# Nanobody substitutions against peptidyl-prolyl cis-trans isomerase C

The target, peptidyl-prolyl cis-trans isomerase C: MARASARHILVKTREEAEKLKQRLEKGEDFAVLAKKYSLCPSKKQGGDLGEFGPGQMVKAFDDVVFKKALLTIHGPVKTRFGFHLIQTLYRS

The starting nanobody, numbered sequentially along its chain: DVQLVESGGGSVQAGGSLRLSCAASGKSVSDYAMGWFRQAPGKEREGVAAGFSDSDLTYYADSVKGRFTVSLDNAENTVYLQMNSLKPEDTALYYCAAIRRGFLNFDGPRAYMYWGQGTQVTVSS

This is the structural model for those sequences.
């Protein structure tokens, strides 16, 4: 059964997400930006969701975590909640 | 593990209001995304509303937007569903449910780990 570990930042607009992505690509700390800017309660853990299986997040998010490259910052990914920046840390 | 007990269901005429409560025990509601689901006879269980105690993120089904409000009270360890302008099609067994905090699958009942027993809401025309 597939498992993955991921973290994310959720913001309201694509523009906000793209600006944060650029900051992450320049080396700013993901956890710090998540704690400061994320709208998701996981912000308290630096955006970390811990380990989970398929179907626990909305499909657009889930597809990134279980299908796309590890460690790369993916996004902005649109969901009904806003725009996500997603980094999959580990997949088994 | 968190245990969930719903209350506040009953019968009401169309246009009326009810407030459902979901008392949590064993764990704090702040550890979870808390959702309300409903199931009418012969229908699949559907997401109604969901939210977090420490975030403005909420979910409402299109059929209830503007009429229903979910709220969480950390001090009372309780989740509420205020249902206004009730319609006969709102008649259903209403369930409270919980999934780990930060997980954003509010309309997917299969992802929820903990469930209450349900409380019946009947709206007569």
């Amino acid at each position: 059964m597939a498992r993955a570990s991921a973290r994310h930042i959720l913001v309201k607009t694509r523009e906000e997400a793209e600006k944060l992505k650029q900051r992450l690509e320049k080396g700013e700390d993901f956890a710090v930006l998540a704690k400061k800017y994320s709208l998701c309660p996981s912000k308290k853990q630096g955006g970390d969701l811990g380990e989970f299986g398929p179907g626990q997040m909305v499909k657009a998010f889930d597809d990134v975590v279980f299908k796309k490259a590890l460690l790369t910052i993916h996004g902005p990914v649109k969901t009904r909640f806003g725009f996500h920046l997603i980094q999959t840390l580990y997949r088994s | 593990d968190v245990q969930l007990v719903e209350s506040g269901g009953g019968s009401v005429q169309a246009g009326g209001s009810l407030r459902l409560s979901c008392a949590a025990s064993g764990k704090s509601v702040s550890d979870y995304a808390m959702g309300w689901f409903r199931q009418a006879p012969g229908k699949e269980r559907e997401g109604v509303a969901a939210g977090f105690s420490d975030s403005d993120l909420t979910y409402y089904a299109d059929s209830v937007k503007g009429r229903f409000t979910v709220s969480l009270d950390n001090a009372e360890n309780t989740v509420y569903l205020q249902m206004n302008s009730l319609k006969p099609e709102d008649t259903a067994l209403y369930y409270c449910a919980a999934i780990r905090r930060g997980f954003l699958n509010f309309d997917g009942p299969r992802a929820y780990m903990y469930w209450g027993q349900g409380t019946q809401v009947t709206v007569s025309s």

All structures and effects on binding here are a prediction model's estimates, presumably sensible but not measured.

## CDR2 and CDR3 at the target's Phe81, Pro41 and Arg80

Q: How does Phe106Ile, in the binder's CDR3, compare with the starting design?

A: The modelled interface deteriorates. Phe106 rests against Phe81 in a target loop, whereas the Ile106 mutant cannot be placed reliably. Isoleucine is also hydrophobic, so the loss suggests that the flat ring suits this aromatic neighbor better than a smaller, branched side chain does. Phe106 stays.

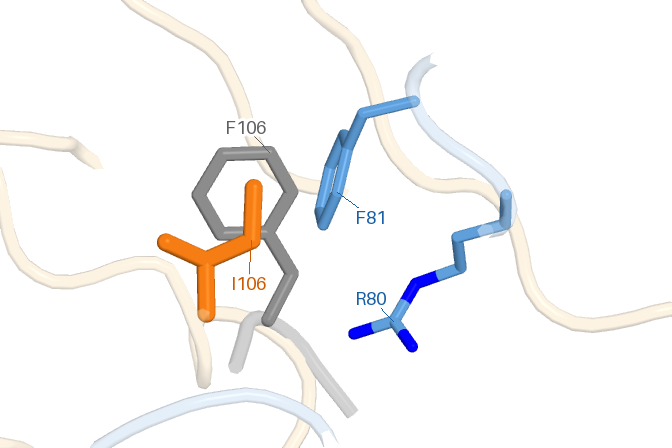
Phe106Ile beside the target's Arg80 and Phe81, with the old side chain in gray, the new one in orange and target residues in blue. These views use one predicted model apiece and draw its polar contacts as dashes; a bond that most other predictions lack is treated as absent in the text.

Q: What does Phe52Tyr do in CDR2?

A: It is predicted to be helpful, and this mutant becomes the working design. Either ring lies against Pro41 in a target helix, a common pairing of aromatic and proline rings. The added hydroxyl finds no evident partner. Elsewhere, the binder's Ser55 loses a hydrogen bond to the backbone of target Leu39, and its Leu104 loses contact with target Met57, so the contacts do not explain the gain.

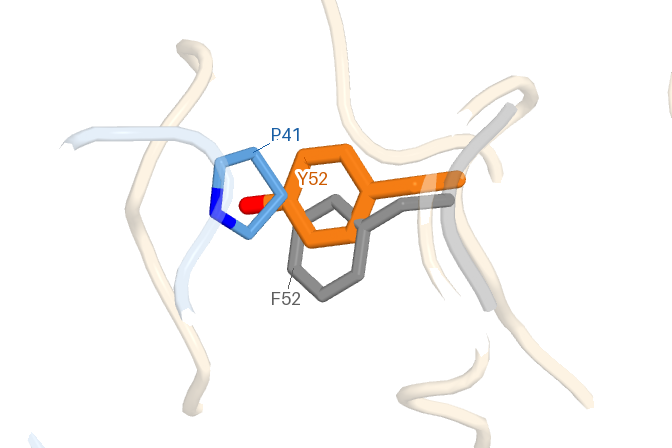
Phe52Tyr next to the target's Pro41.

Q: What follows from Asp107Glu in CDR3?

A: The substitution is predicted to be harmless, with no clear benefit. Both aspartate and glutamate form a salt bridge with Arg80 in a target loop. A long, flexible arginine can probably meet the carboxylate at either reach. The working design keeps Asp107.

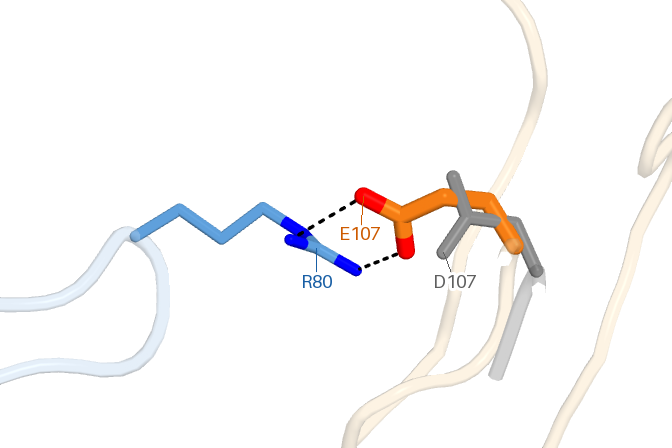
Asp107Glu with the target's Arg80.

## Around the target's helix and the Leu49–Phe52 strand

Q: How does the CDR2 mutant Ser55Gly fare?

A: It is far less likely to bind, by the model. The binder's Ser55 sits against target Pro41, and with glycine there no dependable pose emerges. Removing the side chain takes away that contact and may also make CDR2 more flexible. Ser55 is retained.

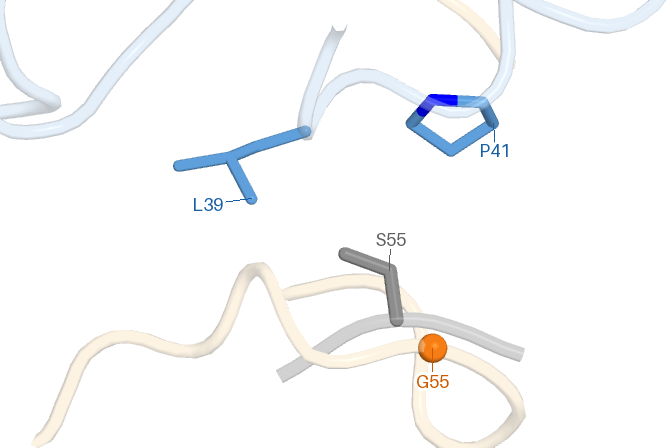
Ser55Gly near the target's Leu39 and Pro41.

Q: What is the effect of Arg100Lys in CDR3?

A: The modelled interface is essentially unchanged. Arg100 hydrogen-bonds to the backbone of Glu51 in a target strand, and lysine bonds to the backbone of both Glu51 and Leu49. Either long, basic side chain can donate hydrogen bonds to backbone carbonyls, which may be why they perform alike. The working design continues with arginine.

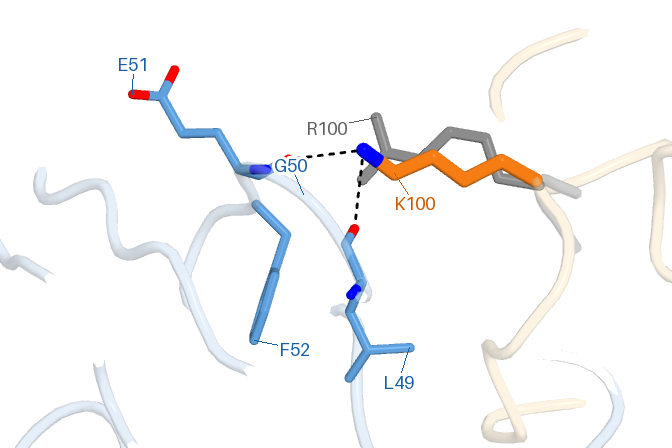
Arg100Lys alongside the target's Leu49, Gly50, Glu51 and Phe52.

Q: How does the model judge Asp54Phe in CDR2?

A: It is computed to be strongly unfavorable. Asp54 forms a salt bridge with Lys44 on the target helix, while the phenylalanine mutant has no trustworthy placement. The substitution removes the negative charge and puts a bulky ring in its place, and either change could be responsible. It is not kept.

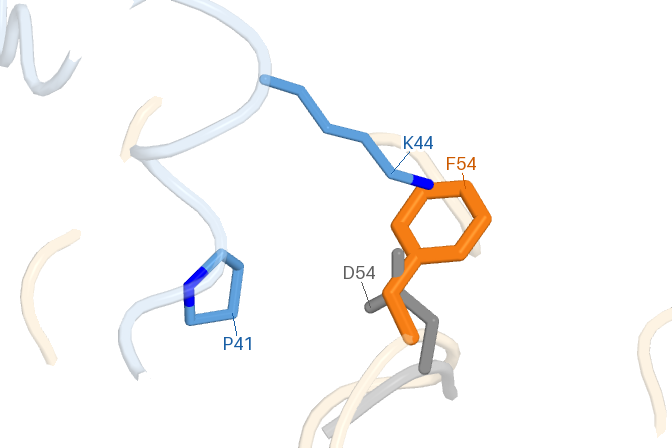
Asp54Phe, laid onto the earlier design's pose, with the target's Pro41 and Lys44.

Q: What happens when Arg101Glu reverses a charge in CDR3?

A: The mutant is markedly inferior by the score. Arg101 lies close to the target's Lys44, another positive charge, so an acid might seem a natural fit. But the arginine also leans on target Pro41 and hydrogen-bonds to its backbone, and with glutamate the pose becomes uncertain. Those contacts probably outweigh the repulsion, since glutamate is shorter and its carboxylate cannot donate that hydrogen bond. Arg101 remains.

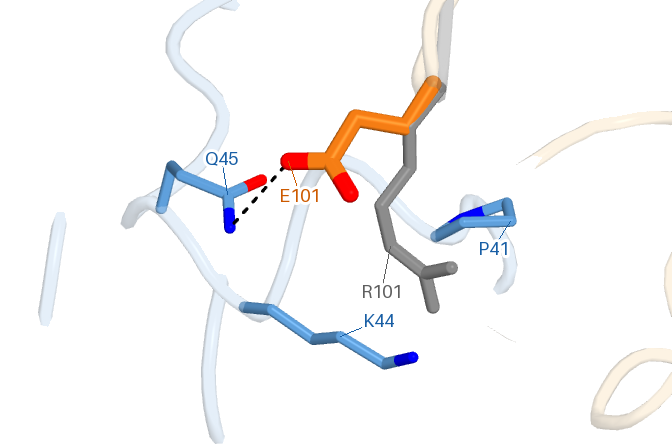
Arg101Glu among the target's Pro41, Lys44 and Gln45.

## The target's Met57 loop and the CDR2 side of the site

Q: How does Phe103Leu in CDR3 compare with the working design?

A: The modelled interface deteriorates. Phe103 nestles against the target's Phe52, Gln56 and Met57, where a strand and a loop form a largely nonpolar patch. Leucine touches the same residues, so no lost partner accounts for the result. The broader aromatic ring may simply fill the space better, and it is retained.

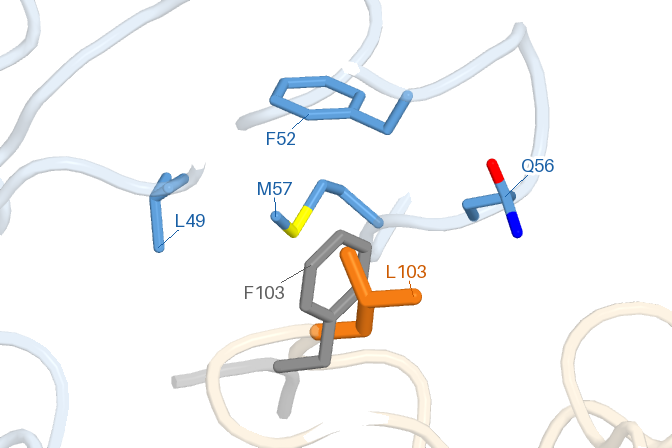
Phe103Leu with the target's Leu49, Phe52, Gln56 and Met57.

Q: What comes of Ser55Ala in CDR2?

A: It is predicted to be harmful, though less so than glycine at this position. Alanine preserves serine's contact with target Pro41. The order of serine, then alanine, then glycine suggests that both the side-chain carbon and the hydroxyl contribute, although the contacts in the working design show no specific role for the hydroxyl. Serine stays.

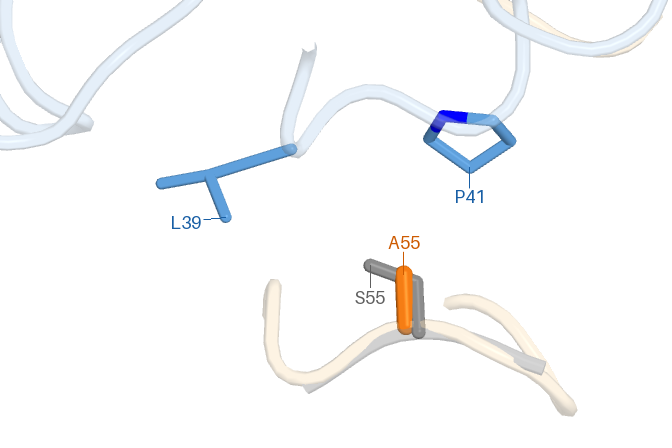
Ser55Ala near the target's Leu39 and Pro41.

Q: What does the model make of Asn105Leu in CDR3?

A: Binding becomes far less likely, by the model. Asn105 hydrogen-bonds to the backbone of target Gly55 and touches target Met57, whereas the leucine mutant yields no convincing complex. A bulky nonpolar side chain may fit poorly so near the polar backbone of the target loop, or it may disfavor the local shape of CDR3. The working design is left as it is.

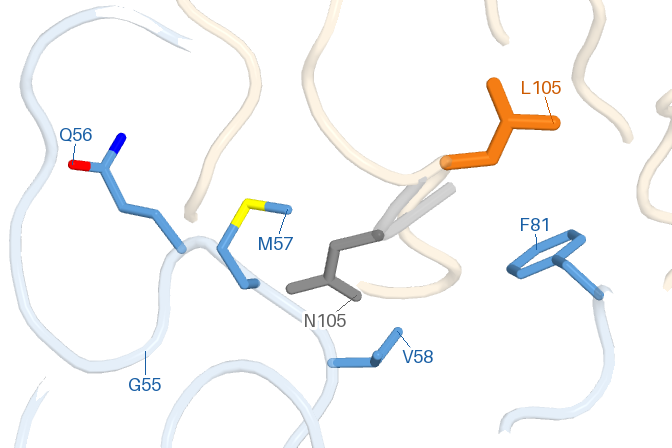
Asn105Leu, laid onto the earlier design's pose, with the target's Gly55, Gln56, Met57, Val58 and Phe81.

Q: How does Asp54Ser in CDR2 turn out?

A: The modelled interface deteriorates sharply. Serine cannot reproduce aspartate's salt bridge with target Lys44, and the model again settles on no reliable pose. Because a small polar residue does as badly as a large aromatic one, the missing negative charge is the likeliest common cause. Asp54 is kept.

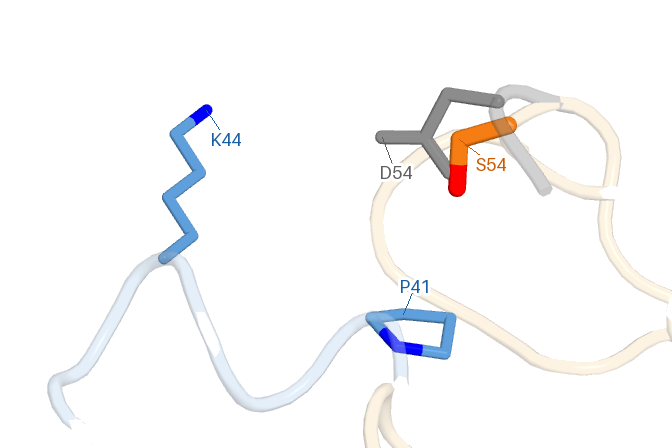
Asp54Ser with the target's Pro41 and Lys44.

## Binder positions 108 and 52

Q: What is the result of Gly108Ala in CDR3?

A: The mutant is superior by the score and takes over as the working design, carrying Tyr52 with it. Neither glycine nor alanine at position 108 touches the target consistently, so direct contacts offer no explanation. Alanine allows fewer backbone conformations and may help hold CDR3 in a suitable shape, but that is only an inference.

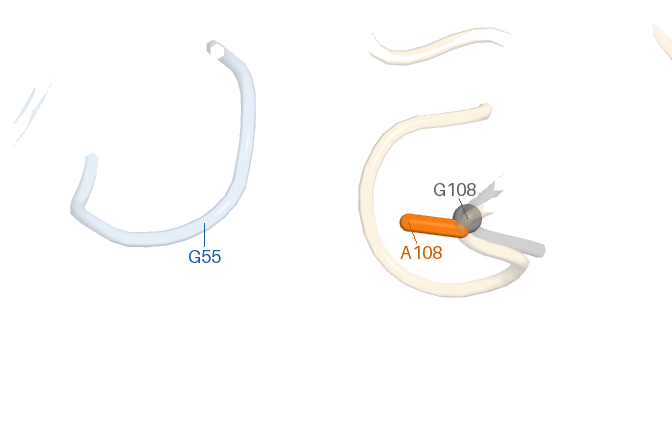
Gly108Ala with the target's Gly55.

Q: Where does Tyr52Leu in CDR2 leave the design?

A: Much less likely to bind, by the model. The binder's Tyr52 covers target Pro41, but with leucine the nanobody has no well-defined position on the target. Phenylalanine and tyrosine both support this contact, which suggests that the proline favors a flat aromatic face and that hydrophobicity alone is insufficient. Tyr52 stays.

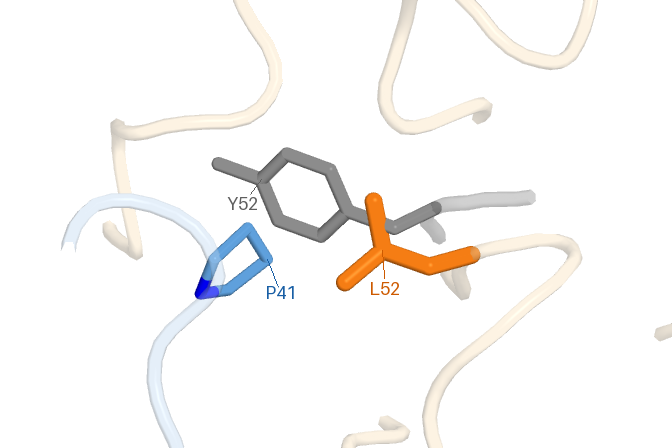
Tyr52Leu next to the target's Pro41.

Q: And what about Tyr52Glu at the same position?

A: It is computed to be highly unfavorable. Glutamate still touches target Pro41, and the binder's Tyr59 gains contact with target Arg80, but the binder's Arg101 loses its hydrogen bond to the Pro41 backbone. A charged side chain is probably a poor cover for the nonpolar proline ring, and, like leucine, it offers no aromatic face. The substitution is dropped.

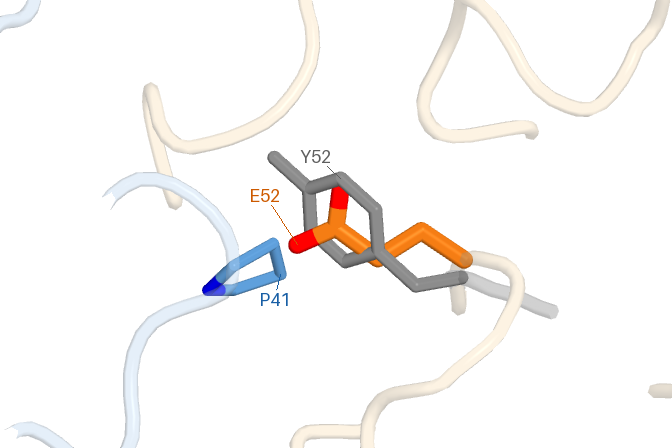
Tyr52Glu next to the target's Pro41.

## Along CDR3

Q: What does Asn105Gly do?

A: The modelled interface improves, and Gly105 joins Tyr52 and Ala108 in the working design. Asparagine's hydrogen bond to the backbone of target Gly55 and its contact with Met57 give way to a hydrogen bond between the main chains of binder Gly105 and target Gln56. Glycine may let the two loops approach closely or adopt a better geometry. That reading also fits the poor showing of leucine here.

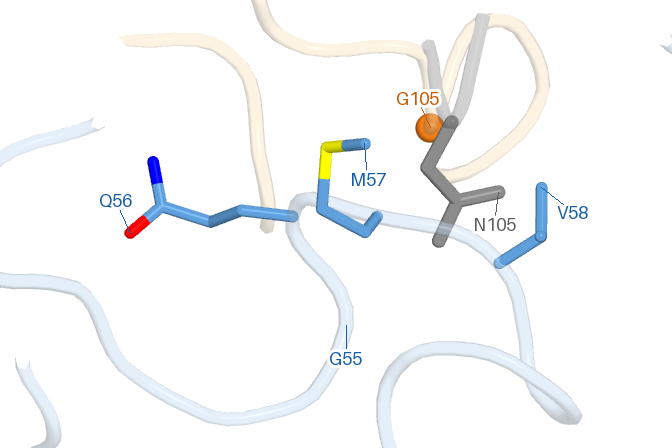
Asn105Gly beside the target's Gly55, Gln56, Met57 and Val58.

Q: How does the neighboring substitution Leu104Tyr fare?

A: It is predicted to be very harmful. Leu104 fits against the target's Met57 and Phe81, both hydrophobic, while the tyrosine mutant cannot be positioned with confidence. Tyrosine may be too long and rigid for this space, or its hydroxyl may be buried without a partner. Leu104 is retained.

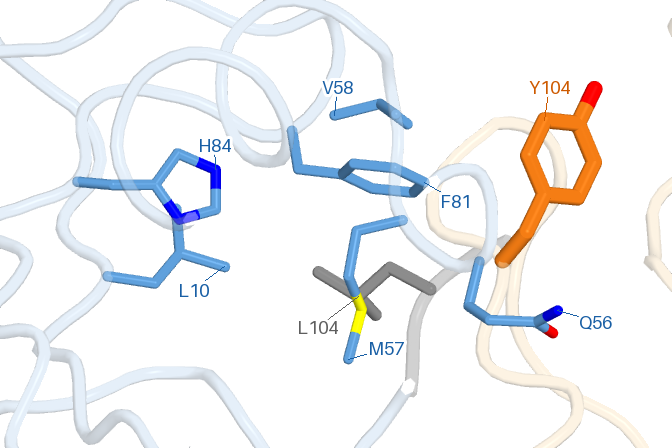
Leu104Tyr among the target's Leu10, Gln56, Met57, Val58, Phe81 and His84.

Q: What is the effect of Met113Leu?

A: The mutant is about level with the working design by the score. Neither side chain makes lasting contact with the target, and exchanging similar nonpolar residues away from the contact surface plausibly matters little. Met113 stays.

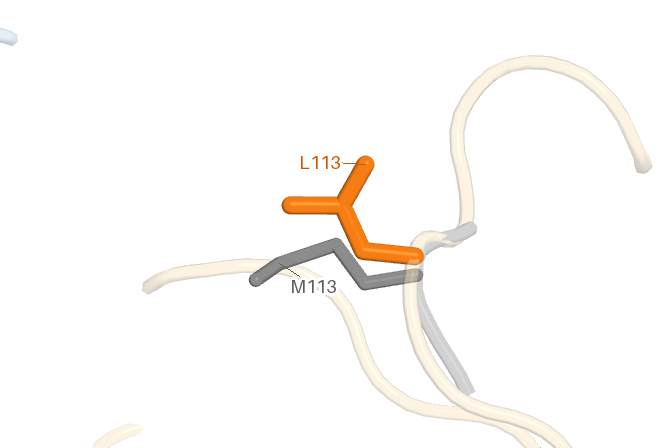
Met113Leu, with no target residue close enough to be drawn.

Q: How does Asp107Glu fare now that the binder carries Gly105 and Ala108?

A: It is again computed to be neutral. In this background Asp107 no longer holds a steady contact with the target, and the longer glutamate restores the salt bridge with target Arg80. Regaining the pair brings no clear benefit, perhaps because water competes for both charges. The working design keeps aspartate.

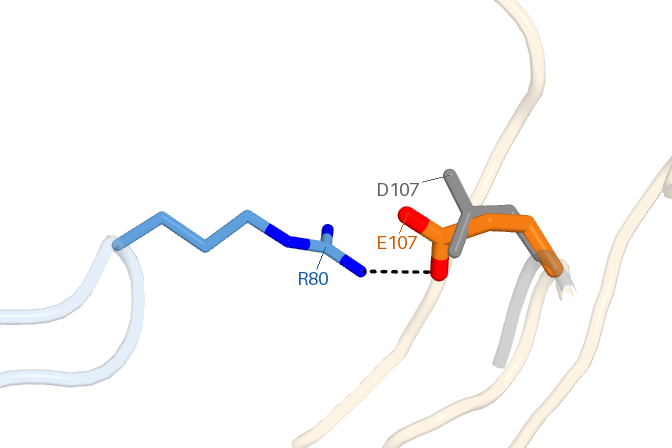
Asp107Glu in the updated working design, with the target's Arg80.

## The whole interface

The best design overall is Phe52Tyr+Asn105Gly+Gly108Ala. It is far superior to the starting nanobody by the score, and its interface is predicted with confidence.

Its sequence: DVQLVESGGGSVQAGGSLRLSCAASGKSVSDYAMGWFRQAPGKEREGVAAGYSDSDLTYYADSVKGRFTVSLDNAENTVYLQMNSLKPEDTALYYCAAIRRGFLGFDAPRAYMYWGQGTQVTVSS

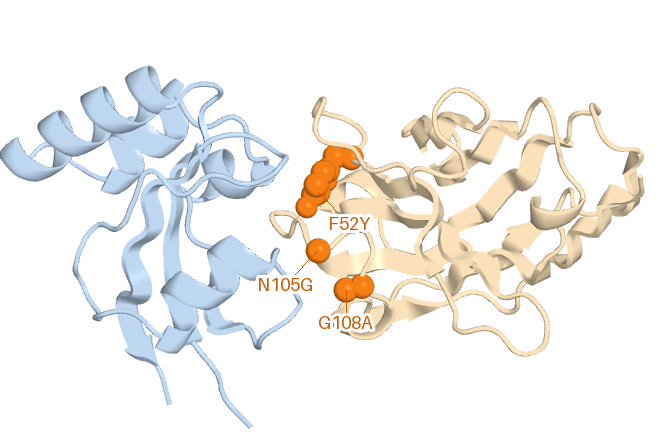
The final complex, with the target in pale blue, the binder in pale orange and the side chains that differ from the start as orange spheres.

## What the target wants from a binder

At the target's Pro41 and Lys44, the predictions favor an aromatic ring at binder position 52, with tyrosine ahead of phenylalanine, together with aspartate at 54 for the salt bridge and serine at 55. They also favor arginine over glutamate at 101, despite the nearby positive charge.

Across the target's Leu49, Phe52, Gln56, Met57 and Phe81, they favor hydrophobic side chains of particular shapes: phenylalanine at binder positions 103 and 106, and leucine at 104. Glycine is preferred at 105, where the main chains pair, and alanine at 108, which seems to act indirectly.

There is latitude at binder position 100, where arginine or lysine can bond to the target's strand backbone, at 107, where either acid serves, and at 113, where leucine matches methionine. The binder's Leu57, Tyr59 and Ala111 also touch the target in the final model, but their preferences are untested.

The predictions argue against replacing the rings at binder positions 52, 103 and 106 with nonaromatic side chains, removing the charge at 54, shrinking 55, reversing the charge at 101, and adding bulk at 104 or 105.